Target, hydrogenase maturation factor HypA from Eubacteriales: MHELPIMEDVLNIVVDFGLRNNANKIVKINLRASALSGIIPKWATIFFKMISRDTIAQDAILEFAISPIRVNCRDCFQESDIQTNPPVFVCSACGSDEVSILSGRDLRIESIGIL

Starting nanobody (VHH): QVQLQESGGGLVQPGGSLTLSCAASGYTDNIGLMGWFRQAPGKENEGVAAIWVESGSTTYADSVKGRFTISRDNAKDTVYLRMNSLKPEDTAIYYCASIVWNPSLRKYEMYWGQGTQVTVSS

Modelled complex:
Amino acid sequence: MHELPIMEDVLNIVVDFGLRNNANKIVKINLRASALSGIIPKWATIFFKMISRDTIAQDAILEFAISPIRVNCRDCFQESDIQTNPPVFVCSACGSDEVSILSGRDLRIESIGIL
Amino acid sequence: QVQLQESGGGLVQPGGSLTLSCAASGYTDNIGLMGWFRQAPGKENEGVAAIWVESGSTTYADSVKGRFTISRDNAKDTVYLRMNSLKPEDTAIYYCASIVWNPSLRKYEMYWGQGTQVTVSS
């Protein structure tokens, strides 16, 4: 799991956004992470705190929303969410294990709060 | 370049205690954070505890809070993980890690030790 490179990417994006919008400070970053991303919010926040030092994003508050894994059943053609942790890839409607994963493994920035 | 060497692992009974140590060597001036991660059989790597070098601030995984203590000896570039009230679920390979500023690449890099086994069983 390489949370540090992912948080470096987040940092570069939010700093660029802030500078393009003449921000003095990034105060909040709202993130959406797929359950497939493997991101642990507590540790991602630690890494971000370290790498954001001496940037306009220093001390920004990170908030994470975790999106469930979405699948399509090849047997009944229903879409459903995988609710288990660790994930068990079965259709919630019919119990089939013939599912196709629809979700990516992405982390997305939903919004950035600036001053 | 930073090298990390763990020690102090072993076999211990439930309720027992161990202290792990991690000595950093090489170009240690730019170490910003040191910490402990663990990997149990069949599980993903999990952060356990970390300490910021400059401030001495610490953080812990919820599963170890109140039982584990991370500390640092500034004079020796060494961090310690005091583990009390050990449980079977604490059984894992424990890895020391550090986050280091690389001024040549203008990026942070993560360095890992080789790991030390901790086994908690009766």
């Amino acid at each position: 799991m390489h949370e540090l490179p992912i948080m470096e990417d987040v940092l570069n994006i939010v700093v660029d956004f802030g500078l393009r919008n003449n921000a003095n400070k990034i105060v909040k970053i709202n993130l959406r992470a797929s359950a497939l991303s493997g991101i642990i919010p507590k540790w991602a926040t630690i890494f971000f705190k370290m790498i954001s030092r001496d940037t306009i994003a220093q001390d920004a508050i990170l908030e994470f929303a975790i999106s469930p894994i979405r699948v399509n059943c090849r047997d009944c053609f229903q879409e459903s969410d995988i609710q288990t942790n660790p994930p068990v890839f079965v259709c919630s409607a019919c119990g089939s294990d013939e599912v196709s994963i629809l979700s990516g493994r992405d982390l997305r920035i939903e919004s950035i709060g600036i001053l | 370049q930073v090298q990390l060497q763990e020690s102090g692992g072993g076999l211990v009974q439930p309720g027992g205690s161990l202290t792990l140590s991690c000595a950093a060597s090489g170009y240690t001036d730019n170490i910003g954070l040191m910490g402990w991660f663990r990997q149990a059989p069949g599980k993903e790597n999990e952060g356990v505890a970390a300490i910021w070098v400059e401030s001495g601030s610490t953080t812990y995984a919820d599963s170890v809070k109140g039982r584990f203590t991370i500390s640092r000896d500034n004079a020796k570039d060494t961090v310690y993980l005091r583990m009390n009230s050990l449980k079977p679920e604490d059984t894992a390979i424990y890895y020391c890690a550090s986050i280091v500023w690389n001024p040549s690449l203008r990026k942070y890099e993560m360095y890992w030790g080789q790991g030390t086994q901790v086994t908690v069983s009766s």

The site comprised the target's helical residues Leu4, Pro5, Glu8, Asp9, Asn12, Lys42, Trp43, Ile46, Phe47, Lys49, Met50 and Ile51, and its loop residues Met1, Arg53 and Asp54. Numbering is sequential along each chain, rather than by an antibody scheme. All structures and binding outcomes here were computed, and none was measured. The starting nanobody, which could not be placed reliably on the target, was the first lead. Every change was made to the nanobody, and only those in a new lead were carried forward.

## Design 1

Gly32Glu in CDR1, with Ala50Gly and Thr59Val in CDR2, was predicted to bind worse than the start. The changes added a charge and removed a methyl and a hydroxyl group, but neither version had a dependable pose to explain the loss.

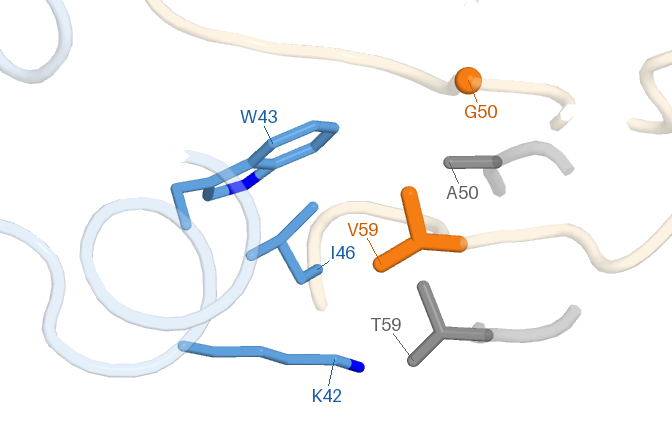
Thr59Val and Ala50Gly with target Lys42, Trp43 and Ile46; close-ups show old side chains in gray, new ones in orange and target residues in blue. Throughout, dashed lines are the polar contacts of just the one model drawn; a bond that most other predictions lack is treated as absent in the text.

## Design 2

Gly32Leu and Thr59Ser, combined with Ile99Val and Tyr108Asn in CDR3, scored below the start. Position 32 grew and the other three shrank, while the binding mode stayed uncertain.

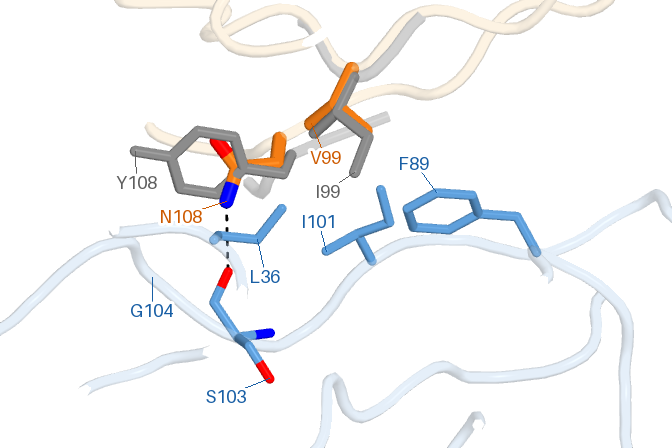
Tyr108Asn and Ile99Val with target Leu36, Phe89 and Ile101, the old binder overlaid on the new pose.

## Design 3

Leu33Tyr, Glu54Asp and Glu109Gly, one in each CDR, gave a predicted loss. Adding a ring, shortening one acid and removing another produced no trustworthy interface.

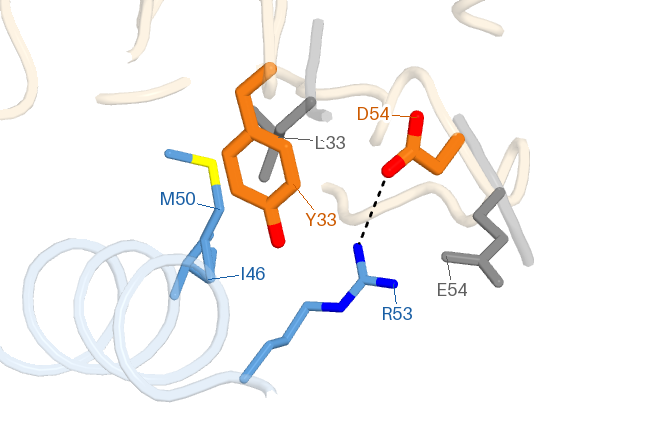
Leu33Tyr and Glu54Asp with target Ile46, Met50 and Arg53.

## Design 4

Together, Glu54Arg and Tyr108Trp were predicted to be harmful. The charge reversal in CDR2 and larger ring in CDR3 left the nanobody's position unresolved.

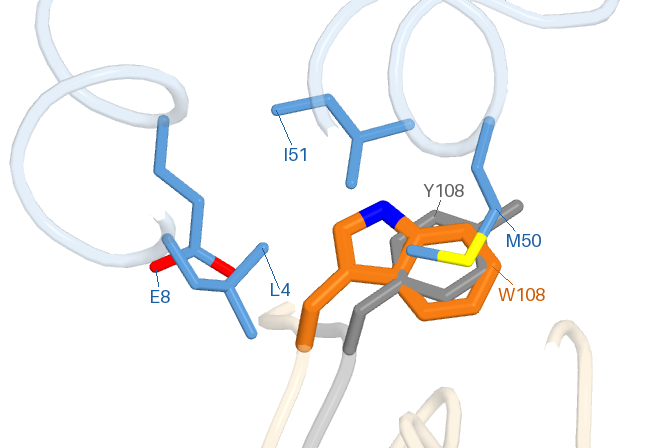
Tyr108Trp with target Leu4, Glu8, Met50 and Ile51.

## Design 5

With Gly32Val, Leu33Met and Tyr108Ile, the nanobody was predicted to bind worse. All three new side chains were nonpolar, but no reliable contacts emerged.

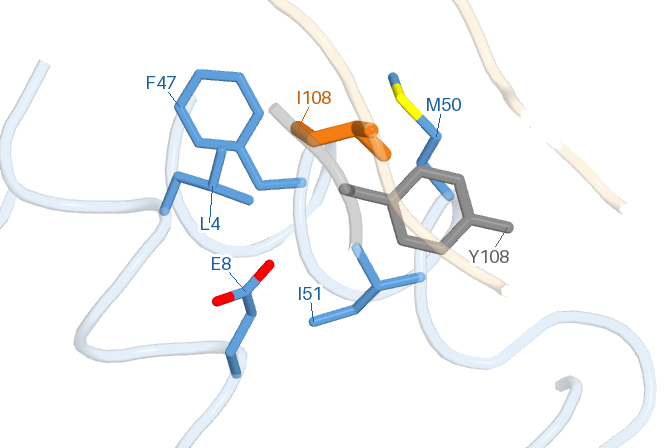
Tyr108Ile with target Leu4, Glu8, Phe47, Met50 and Ile51.

## Design 6

Leu33Phe, Lys107Arg and Glu109Leu scored below the start. An aromatic ring in CDR1 and a less acidic CDR3 did not settle the pose.

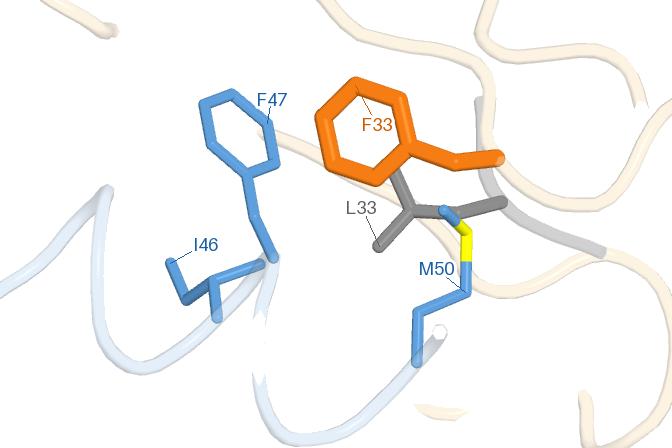
Leu33Phe with target Ile46, Phe47 and Met50.

## Design 7

Gly32Asp, Trp52Phe and Tyr108Trp brought a predicted loss. The ring in CDR2 became smaller and the one in CDR3 larger, again without a credible complex to interpret.

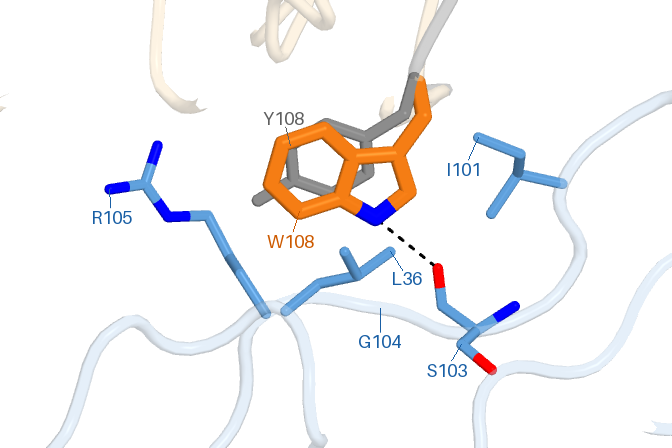
Tyr108Trp with target Leu36, Ile101 and Arg105, the old binder overlaid on the new pose.

## Design 8

The combination of Leu33Tyr, Glu54Gln, Ile99Tyr and Tyr108Leu was predicted to bind worse. It redistributed aromatic bulk and neutralized an acid, but its placement remained doubtful.

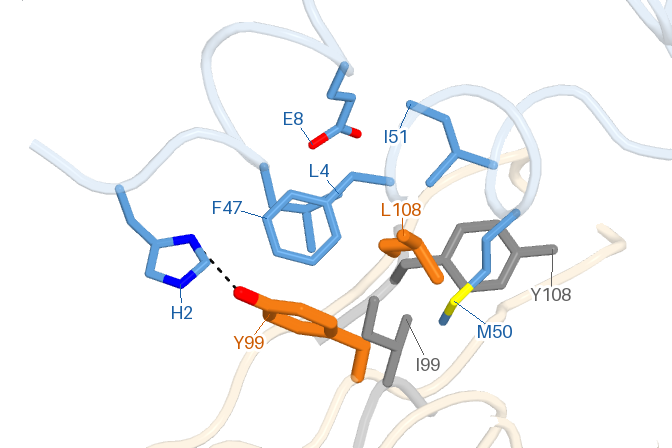
Tyr108Leu and Ile99Tyr with target Leu4, Glu8, Phe47 and Met50.

## Design 9

Leu33Phe, Trp52Tyr, Thr59Gln and Ile99Val were predicted to be harmful as a set. These changes, mostly of size and shape, yielded no firm pose.

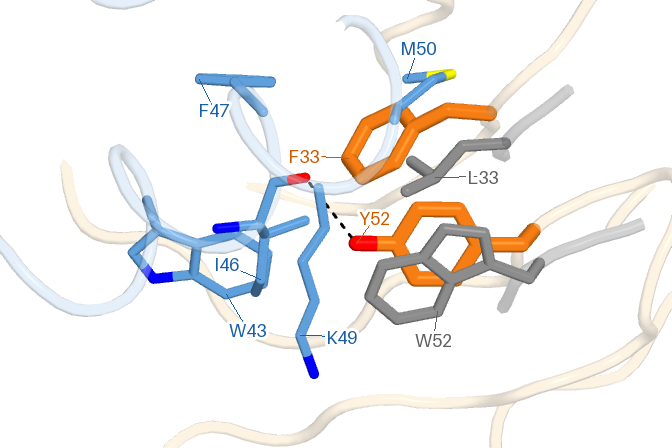
Trp52Tyr and Leu33Phe with target Trp43, Ile46, Phe47 and Met50.

## Design 10

Trp52Phe, Glu54Arg and Lys107Arg scored below the start, which remained the current lead. The more positive nanobody still lacked a defined interface.

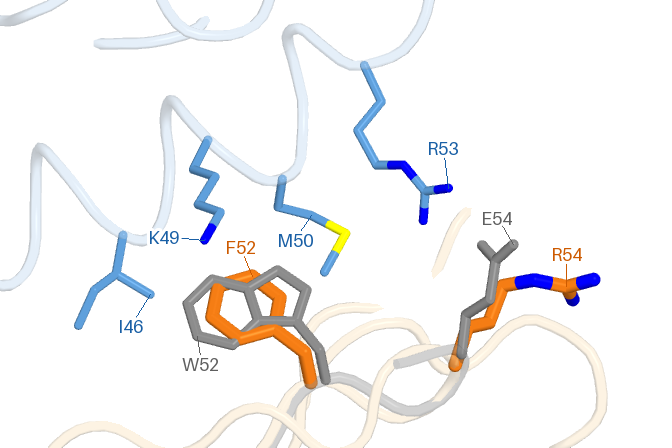
Trp52Phe and Glu54Arg with target Ile46, Lys49, Met50 and Arg53.

## Design 11

Trp52Phe, Ser57Glu, Lys107Arg and Tyr108Trp gave a large predicted gain, and this design became the current lead. A well-defined pose appeared for the first time. In CDR2, Phe52 lay against target Ile46, Lys49 and Met50, while Glu57 formed a salt bridge with Lys49. In CDR3, Trp108 covered target Leu4, Glu8, Met50 and Ile51 and made a backbone hydrogen bond to Glu8, which Arg107 only grazed.

The rings suited this largely nonpolar helical surface, and the acid complemented the lysine beside it. Only Ser57Glu had not appeared in an earlier design, which suggested that its charge pairing mattered, although it was never tested alone.

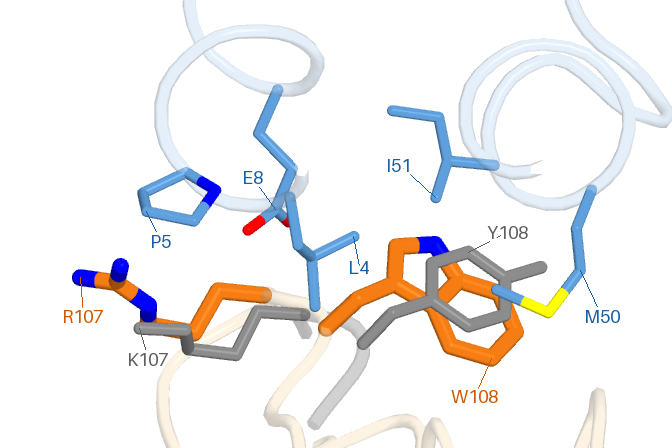
Tyr108Trp and Lys107Arg with target Leu4, Pro5, Glu8, Met50 and Ile51.

## Design 12

Gly32Asp, Phe52Trp and Ile99Val were predicted to bind far worse than the current lead. The pose dissolved even though Glu57 was retained. Gly32 had brushed target Met50, Phe52 had rested on Ile46, Lys49 and Met50, and Ile99 on Leu4, Phe47 and Met50. A charge or a bulkier ring beside Met50 may have disrupted this packing, but the causes could not be separated.

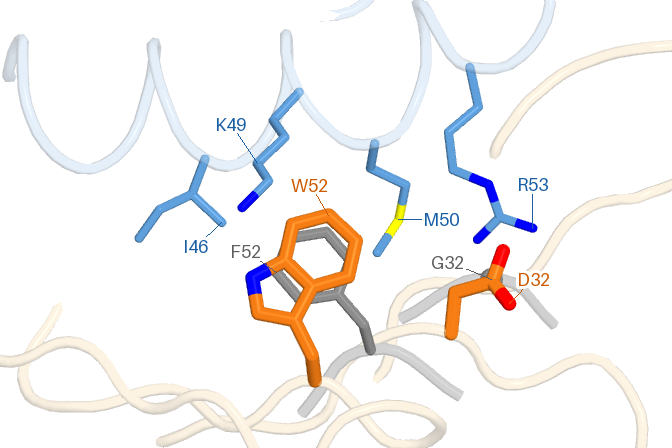
Phe52Trp and Gly32Asp with target Ile46, Lys49, Met50 and Arg53.

## Design 13

Ile99Val, Arg107Lys and Trp108Tyr scored below the current lead. Each new residue kept its predecessor's partners, including the backbone hydrogen bond from position 108 to target Glu8. Nanobody Leu33 gained packing on Ile46 and Phe47, and nanobody Lys65 no longer sat near the like-charged Lys42. The contacts therefore did not explain the loss, although tyrosine may have buried less surface than tryptophan.

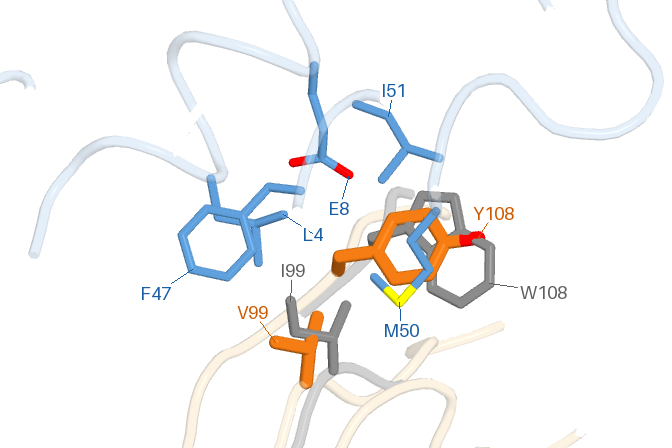
Trp108Tyr and Ile99Val with target Leu4, Glu8, Phe47, Met50 and Ile51.

## Design 14

Phe52Tyr, Glu54Arg, Ile99Leu and Trp108Asn produced a large predicted loss. No reliable pose survived. The changes altered three side chains packed around target Met50 and removed the acid that had paired with target Arg53. Small, polar asparagine was plausibly a poor substitute for tryptophan on a nonpolar patch, but any of the four could have contributed.

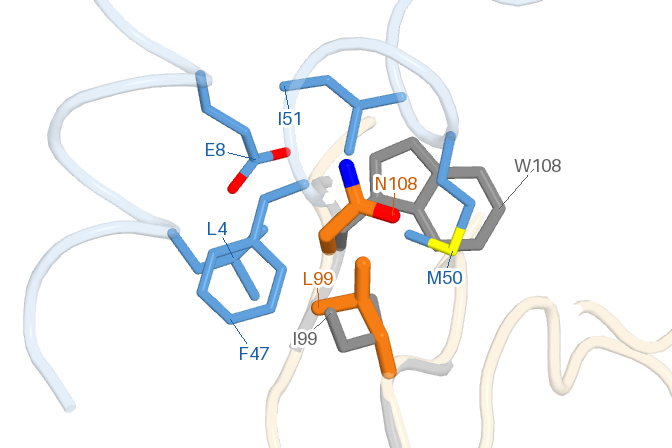
Trp108Asn and Ile99Leu with target Leu4, Phe47, Met50 and Ile51, the variant overlaid on the earlier pose.

## Design 15

Glu54Arg and Ile99Val were predicted to be helpful together, and were carried forward in a new lead. Glu54 had formed a salt bridge with target Arg53. Arg54 instead paired with target Asp54 and lay along Arg53, despite their like charges; arginines can stack, particularly with an acid nearby.

Val99 kept the contacts with target Leu4, Phe47 and Met50, while nanobody Leu33 gained Ile46 and Phe47. The same gain accompanied Val99 in design 13, so the smaller side chain may have let Leu33 settle closer. Both changes had also appeared in lower-scoring designs, so any benefit seemed to depend on context.

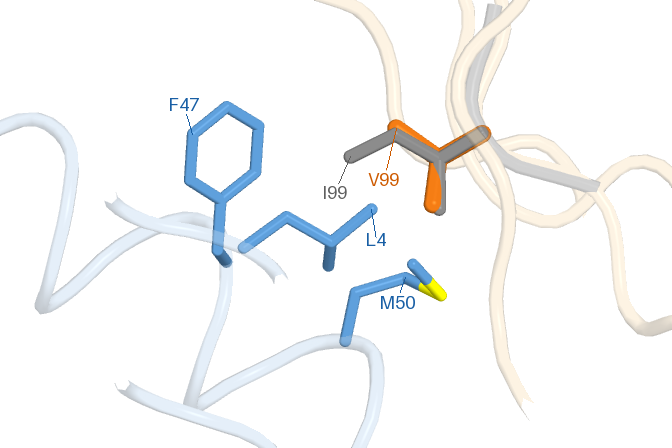
Ile99Val with target Leu4, Phe47 and Met50.

## Design 16

Leu33Met with Trp108Tyr was predicted to bind worse than the current lead. Leu33 had contacted target Ile46, Phe47 and Met50, whereas Met33 reached only Phe47, suggesting that branched leucine fitted better. Tyr108 preserved the tryptophan's contacts, but nanobody Arg54 lost its salt bridge to target Asp54.

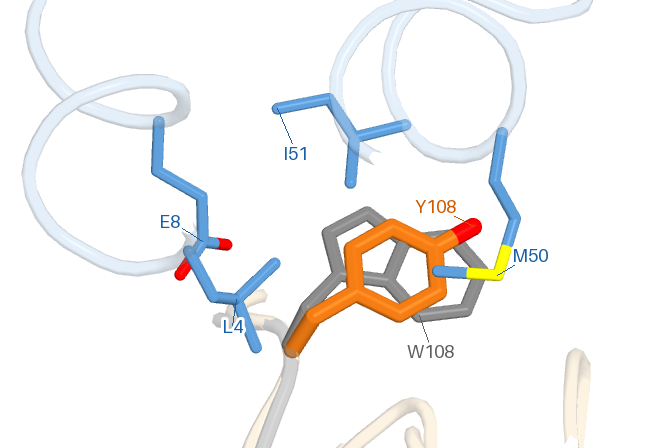
Trp108Tyr with target Leu4, Glu8, Met50 and Ile51.

## Design 17

Phe52Trp, Glu57Ser and Arg107Lys, all reversions to the start, scored far below the current lead. The pose became uncertain. Serine could not replace the salt bridge to target Lys49, and tryptophan may have crowded the neighboring Ile46 and Met50. Since Lys107 had been compatible with a defined pose in design 13, the CDR2 changes were the likelier causes.

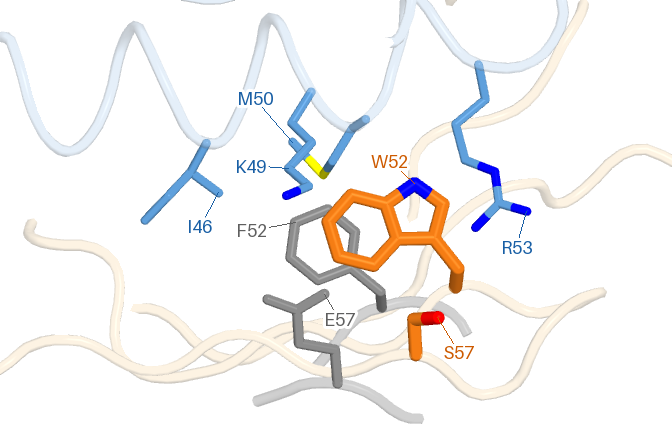
Phe52Trp and Glu57Ser with target Ile46, Lys49, Met50 and Arg53.

## Design 18

Ser55Asp, Thr58Pro and Leu105Thr gave a predicted gain and formed the new lead. None of the original residues had made a lasting contact. Asp55 now formed a salt bridge with target Arg53, possibly offsetting the repulsion from nanobody Arg54. Pro58 in CDR2 and Thr105 in CDR3 still had no stable partner, but nanobody Arg107 now lay against target Glu8 and formed a salt bridge with it. Indirect effects on loop shape may therefore have contributed too.

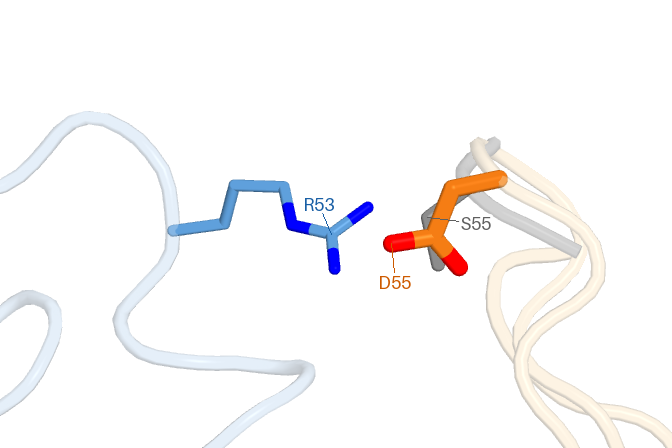
Ser55Asp with target Arg53.

## Design 19

Asp55Trp and Thr59Tyr were predicted to be harmful. Trp55 leaned on target Arg53 in place of the salt bridge, while Tyr59 kept the threonine's contact with Ile46 and added a hydrogen bond to Lys49. However, nanobody Leu33 lost Ile46 and Phe47, and Arg54 no longer packed against Arg53. The added bulk may have displaced neighbors, costing more than the new contacts returned.

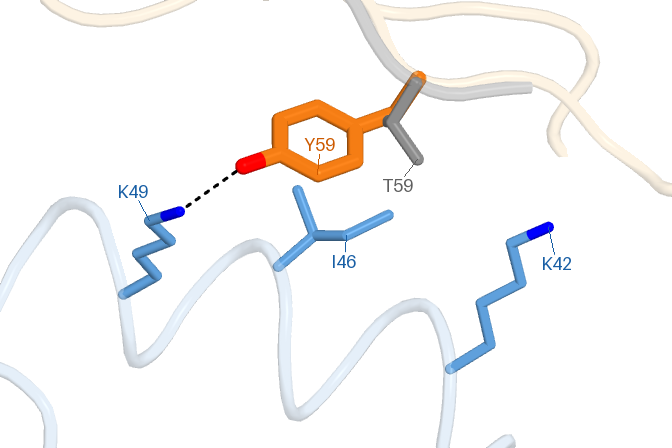
Thr59Tyr with target Lys42, Ile46 and Lys49.

## Final design and site preferences

Design 18 was the best overall, with a confidently modelled interface and far better predicted binding than the start. It carried Trp52Phe, Glu54Arg, Ser55Asp, Ser57Glu, Thr58Pro, Ile99Val, Leu105Thr, Lys107Arg and Tyr108Trp.

Final sequence: QVQLQESGGGLVQPGGSLTLSCAASGYTDNIGLMGWFRQAPGKENEGVAAIFVRDGEPTYADSVKGRFTISRDNAKDTVYLRMNSLKPEDTAIYYCASVVWNPSTRRWEMYWGQGTQVTVSS

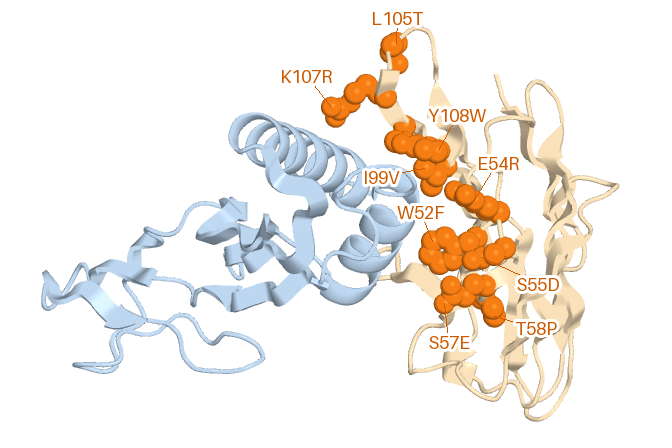
The final complex, with the target in pale blue, the nanobody in pale orange and side chains that differ from the start as orange spheres.

The predictions favored a close-fitting nonpolar core over target Leu4, Ile46, Phe47, Met50 and Ile51. The nanobody supplied branched Leu33 and Val99, a modest ring at Phe52, a broad ring at Trp108 and compact Thr59. Its Phe37, Ala50 and Met110 extended the packing across target Met1, Trp43 and Phe47.

Around this core, the predictions favored complementary charges. Nanobody Glu57 paired with target Lys49, Asp55 with Arg53, Arg54 with Asp54, and Arg107 with Glu8 and Asp9. Framework Asp62 and the backbone of Tyr60 engaged target Lys42. Every well-defined pose included both Phe52 and Glu57.

The predictions disfavored designs with tryptophan or tyrosine at nanobody position 52, no acid at 57, a smaller residue at 108, a replacement for Leu33, or large rings at both 55 and 59. Because changes were always made in groups, these preferences were inferred from combinations rather than established for single residues.